# A helical minibinder against a Fis family regulator

The starting design was a 79-residue minibinder that laid its first two helices against a Fis family transcriptional regulator from Burkholderiaceae.

Target sequence: MLHLKALVALDALYRGNGTSELLTVLGQNLIVSETLCGAGYVKEGLKAVREGHAALVRVDLEAKEKNQWQAAGRDYECLRDALQVYGTQLGAAPRAEVRKAQIAMVEVLTRHLKPEATQKQAA

Starting binder: DEDEEDLKRLVKIAKKIFSAFKKLIKENPSNSSISKEYKQSLTYIFQQLLDLYIEFKDDDSPEIIEFIDILKKIQKLIN

Here is the predicted structure of the unmutated complex.
Amino acid sequence: MLHLKALVALDALYRGNGTSELLTVLGQNLIVSETLCGAGYVKEGLKAVREGHAALVRVDLEAKEKNQWQAAGRDYECLRDALQVYGTQLGAAPRAEVRKAQIAMVEVLTRHLKPEATQKQAA
Amino acid sequence: DEDEEDLKRLVKIAKKIFSAFKKLIKENPSNSSISKEYKQSLTYIFQQLLDLYIEFKDDDSPEIIEFIDILKKIQKLIN
Repeated sequence: MLHLKALVALDALYRGNGTSELLTVLGQNLIVSETLCGAGYVKEGLKAVREGHAALVRVDLEAKEKNQWQAAGRDYECLRDALQVYGTQLGAAPRAEVRKAQIAMVEVLTRHLKPEATQKQAA
Repeated sequence: DEDEEDLKRLVKIAKKIFSAFKKLIKENPSNSSISKEYKQSLTYIFQQLLDLYIEFKDDDSPEIIEFIDILKKIQKLIN
């Protein structure tokens, strides 16, 4: 389900068939994973999850430069390791905890909304 | 389990997104400097709310009903 969708996205990035949408899917899943770390699910995986986020940033920057959405070498390994943490969390965490982390992820997305002028919410 | 706080968080998000969509649609071209990124961000967030709705569609708490009502209003607004 969630994990399979993320693995498919990573495979596409590895093969050079990625898109900005697939990066977004991975980023959203890693936000959920980071939240689950904070809730106590595979807490020792937090570093790997954060390195996965950094890998997504590198892939995005290279894609804009090269017009190719690809995760190879270190970037692939970082993302693979992060998704392994995420997969373990999805198997261990109750449905309600995953849902709580998904809500937190949506809040993060909402906080980063930037209207054209000065419309924003204080933290 | 019923996590009323989390459901209230969802309703709050949905209200913010509904307000943002109304403003986006109602504002004339003079504010058309709104980036595609902002429109995409609103749409992505709405899609996430729809995904979460599926998890609650069998529940009948007042918070879930309010959440669903707001999502229906957003969908009608952007159709």

Most contacts fell on the target helix spanning Arg95 to Leu113. From binder helix 1, Asp6, Arg9 and Leu10 gathered around target Ile103, while Ile13 and Lys16 touched the following turns. Binder helix 2 ran alongside, contributing Leu42, Ile45, Gln48, Leu52 and Glu55, among others. All structures and effects on binding described here were computed, not measured.

## Around target Leu113 and the interface edges

The first mutant, L42I in helix 2, was expected to leave binding about the same. Isoleucine rested against target Leu113 as leucine had, consistent with their similar size and hydrophobicity. Binder Ile45 lost its contact with that residue, while binder Ile17 gained one with target Thr110. The mutation was not kept.

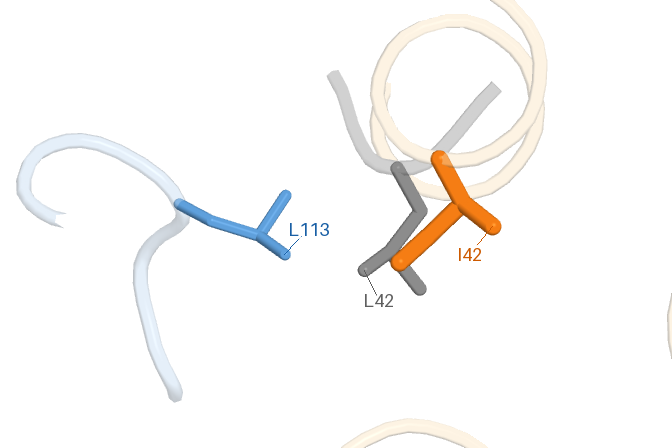
L42I beside target Leu113, with the old side chain in gray, the new one in orange and the target in blue. Dashes in these pictures mark polar contacts in a single prediction; the description keeps to bonds found in a majority of the models.

Y38L/Y44N, both in helix 2, was expected to help and became the best design so far. Binder Tyr38 had covered target Leu113, Lys114 and Pro115, whereas leucine touched only the proline. At position 44, tyrosine's packing against target Thr24 gave way to a hydrogen bond between asparagine and target Gln28. Amides pair well, which may explain the gain, but neither mutation was tested alone.

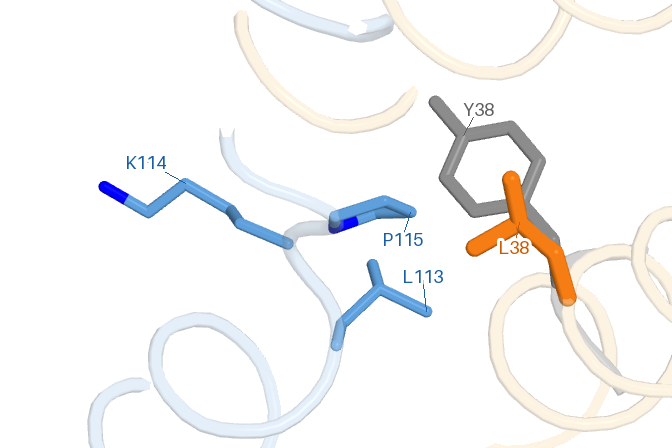
Y38L with target Leu113, Lys114 and Pro115.

In helix 1, I17M was expected to hurt badly. Binder Ile17 had only grazed target Thr110 and Leu113, and methionine grazed just Leu113. So small a change in contacts did not explain so large a loss.

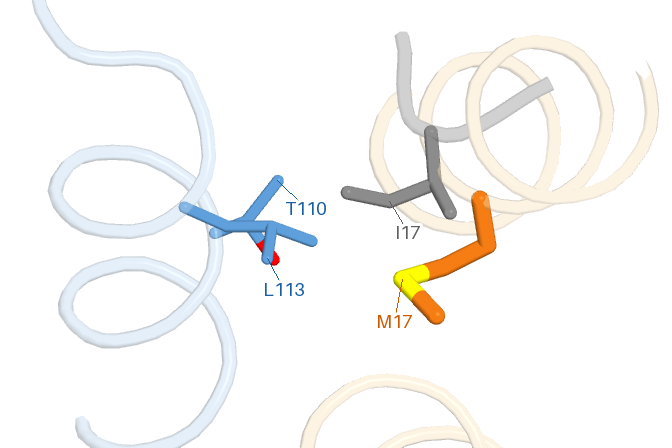
I17M near target Thr110 and Leu113.

## Along the target helix and beside it

A large loss was also expected from L42M/L52V in helix 2. The binder's leucines had rested on target Leu113 and Gln102, respectively, but the mutant could not be placed reliably on the target. Valine is shorter and less favorable in a helix, a possible cause that this pair could not isolate.

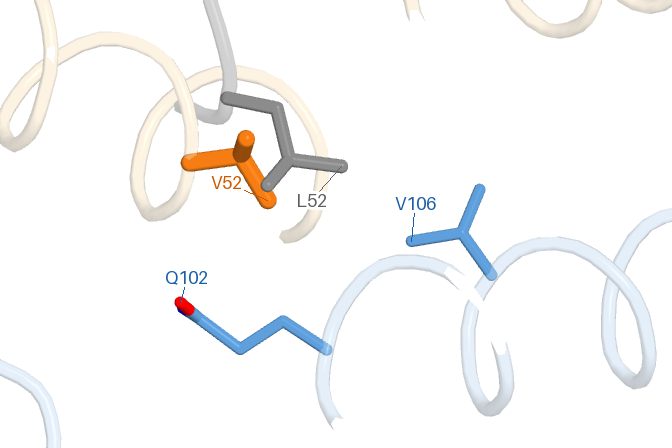
L52V with target Gln102 and Val106.

E27P/F56M was expected to hurt. Binder position 27, in helix 1, had no lasting target contact either way, and loop position 56 stayed against target Arg99. Binder Asp51 gained a salt bridge to target Lys5, while binder Asp6 left target Ile103. Proline may have disturbed the helix, or methionine may have covered the arginine less well than a flat ring.

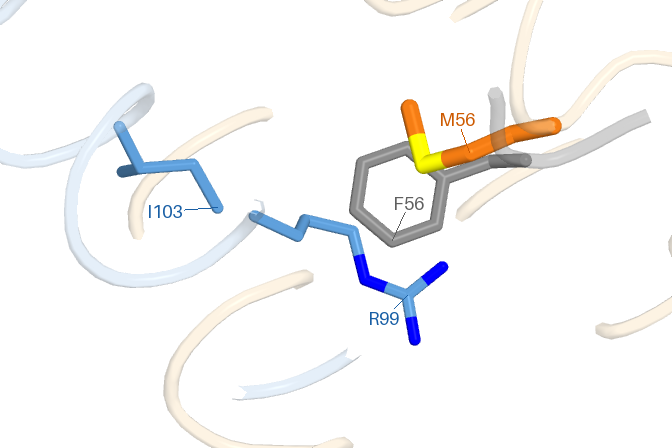
F56M with target Arg99 and Ile103.

The helix 1 pair R9M/K23F was expected to hurt severely. Binder Arg9 had lain against target Ile103 and formed a salt bridge with target Glu107. Methionine touched both but could not pair charges. Binder Phe23 reached target Ala117, where lysine had made no stable contact. The lost salt bridge was a plausible cause, although K23F could have contributed.

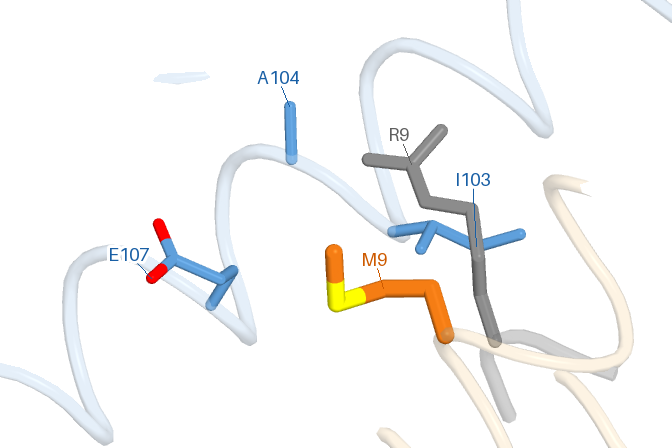
R9M with target Ile103, Ala104 and Glu107.

On its own, L42M was expected to hurt. Methionine gave up leucine's hold on target Leu113, which binder Phe21 and Leu24 now touched, and binder Ile13 lost target Val106. Since isoleucine had been tolerated, this site seemed to prefer a branched side chain of leucine's size. The loss was smaller than with L42M/L52V, suggesting that L52V had added harm there.

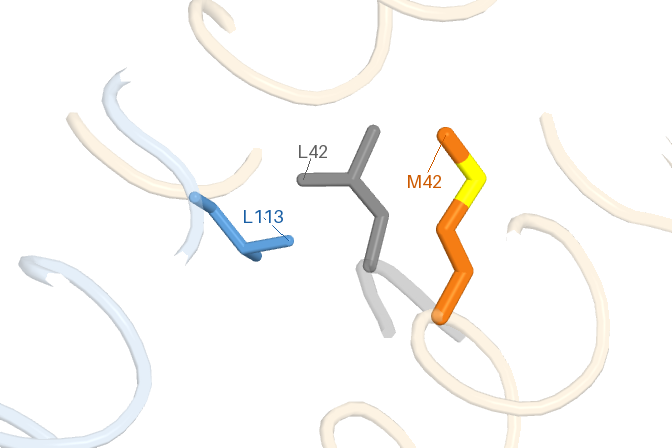
L42M beside target Leu113.

Little change was expected from E27V, and it was not kept. Neither glutamate nor valine engaged the target steadily. Removing this charge was therefore probably not what had hurt E27P/F56M.

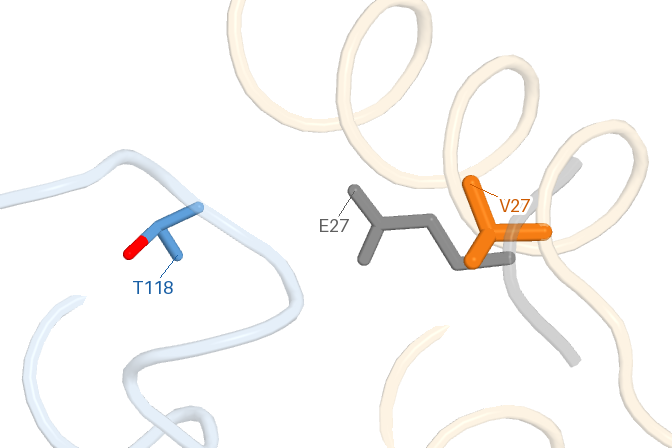
E27V with target Thr118.

Combining the two helices' mutations in R9Y/L52V was expected to hurt greatly. It removed the arginine that paired with target Glu107 and shortened the leucine lying on target Gln102. No dependable binding arrangement emerged, so the new contacts and each mutation's share remained unknown.

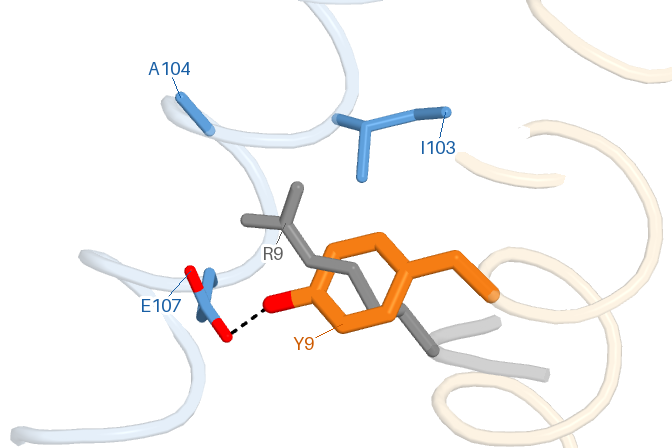
R9Y with target Ile103, Ala104 and Glu107.

## From target Gln28 across to Thr110 and Leu113

Q48H, in helix 2, was expected to help, and it joined Y38L/Y44N in the best design so far. Binder Gln48 had been hydrogen bonded to target Gln28 while touching target Val106. Histidine preserved both interactions and also packed against target Met105. Its ring offers polar nitrogens and a flat face, which probably suited this partly polar, partly hydrophobic site. Binder Glu55 also gained a salt bridge to target Arg99.

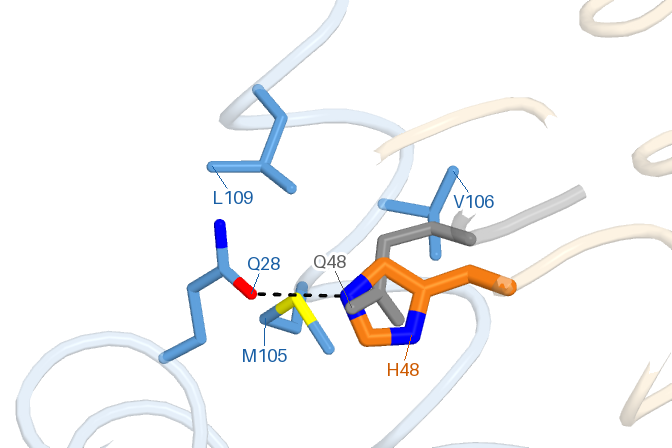
Q48H among target Gln28, Met105, Val106 and Leu109.

A20Y/L42M was expected to hurt substantially. In helix 1, Ala20 had made no steady contact, whereas tyrosine lay against target Leu113 and hydrogen bonded to its backbone. Binder Met42, however, only brushed that leucine. Binder Asp6, Ile13 and Lys16 also lost target Ile103, Val106 and Thr110, respectively, as other contacts formed, suggesting that helix 1 had shifted unfavorably.

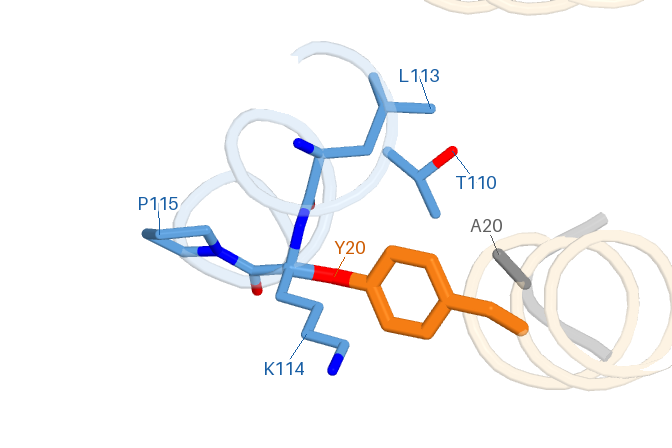
A20Y with target Thr110, Leu113, Lys114 and Pro115, the old binder overlaid on the new pose.

Binding was expected to hold roughly steady with I13Q in helix 1. Glutamine retained isoleucine's packing against target Val106 and Glu107 and added a hydrogen bond to target Thr110. The cost of taking an amide out of water may have offset that bond. Ile13 stayed.

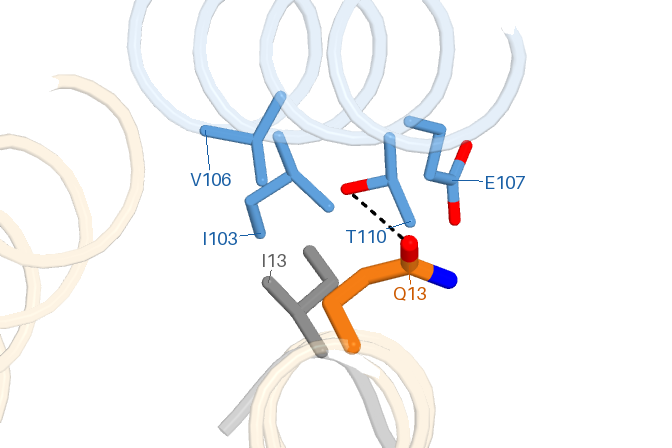
I13Q with target Ile103, Val106, Glu107 and Thr110.

## The target's charged and leucine patches

I45V/L52R, in helix 2, was expected to hurt sharply. Binder Ile45 had sat against target Leu109 and Leu113, and binder Leu52 against target Gln102. The mutant's placement was too uncertain to read contacts from. Valine may have left a gap, or arginine may have been repelled by target Arg95 and Arg99.

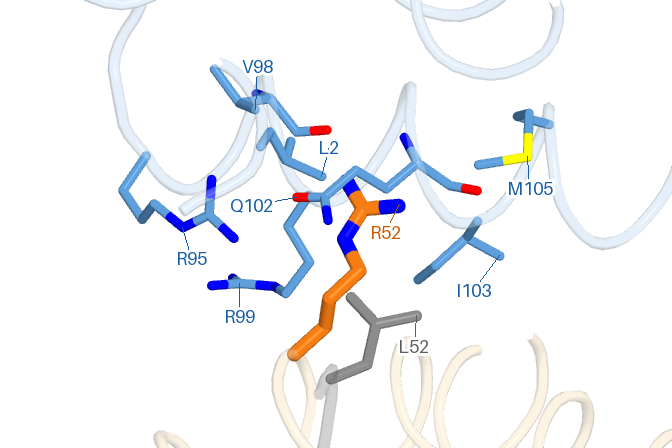
L52R overlaid on the earlier design's pose, with target residues including Arg95, Arg99 and Gln102.

With R9F/E55D, binding was expected to suffer. Binder Phe9 touched target Ile103 and Glu107 without arginine's salt bridge, while Asp55 preserved glutamate's bridges to target Arg95 and Arg99. Binder Gln40 gained a hydrogen bond to target Glu21, and binder Ile13 lost target Glu107. Suspicion again fell on losing Arg9, though it was never mutated alone.

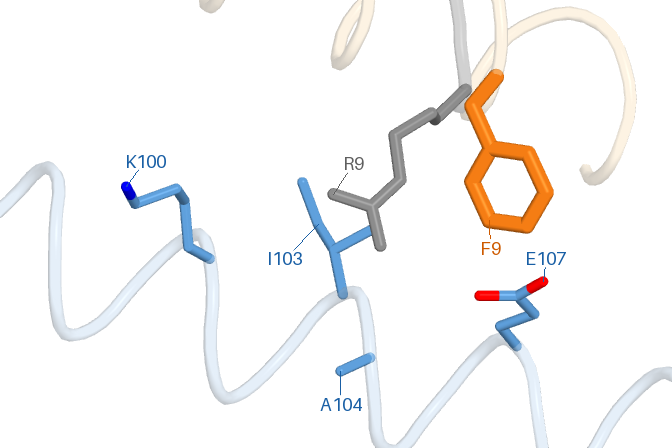
R9F with target Lys100, Ile103, Ala104 and Glu107.

L42V/F56E was expected to hurt a great deal. The binder's leucine and phenylalanine had covered target Leu113 and Arg99, respectively, and no trustworthy complex was obtained without them. Glutamate could in principle pair with that arginine, but both mutations removed hydrophobic surface, which may have mattered more.

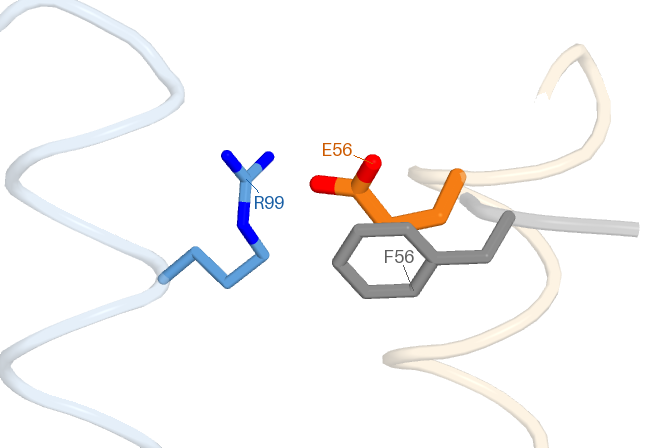
F56E overlaid on the earlier design's pose, beside target Arg99.

A20Y/I54N was expected to help and was carried forward. Unlike alanine, binder Tyr20 reached target Leu113, this time with Leu42 intact. Position 54, in helix 2, had no lasting target contact before or after. The added packing was a plausible source of the gain, and it pointed to Met42, alone or beside tyrosine, as the trouble in A20Y/L42M. An indirect benefit from I54N could not be excluded.

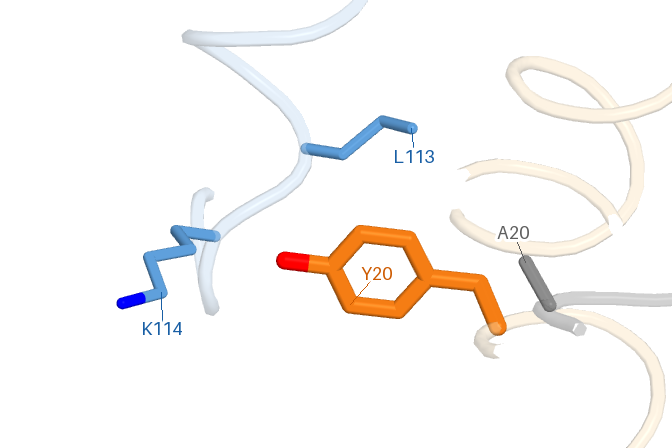
A20Y beside target Leu113 and Lys114.

## The whole interface

The best design overall carried A20Y/Y38L/Y44N/Q48H/I54N. It was predicted to bind far better than the starting design, with a confidently modelled interface.

Final binder: DEDEEDLKRLVKIAKKIFSYFKKLIKENPSNSSISKELKQSLTNIFQHLLDLYNEFKDDDSPEIIEFIDILKKIQKLIN

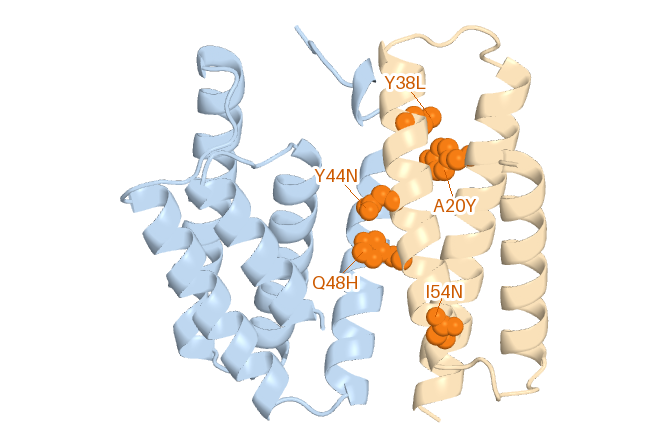
The final complex, with the target in pale blue, the binder in pale orange and side chains changed from the start as orange spheres.

The predictions favored hydrophobic cover for target Leu109 and Leu113, supplied by binder Ile45, leucine or isoleucine at 42, and Tyr20 alongside Leu42. Near target Gln28 they favored hydrogen bonding through binder Asn44 and His48, whose ring also packed against target Met105 and Val106. Binder Leu10 and Leu52 covered target Ile103 and Gln102, while position 13 accepted isoleucine or glutamine. Complementary charges completed the site: binder Arg9 faced target Glu107, and binder Glu2, Asp3, Asp6 and Glu55 faced the target's Arg95, Arg99 and Lys100 patch.

The predictions disfavored methionine at binder position 17 or 42. With less certainty, because these mutations came in pairs, they also argued against replacing Arg9 or Phe56, shortening Ile45 or Leu52, putting a positive charge at 52, or introducing proline at 27.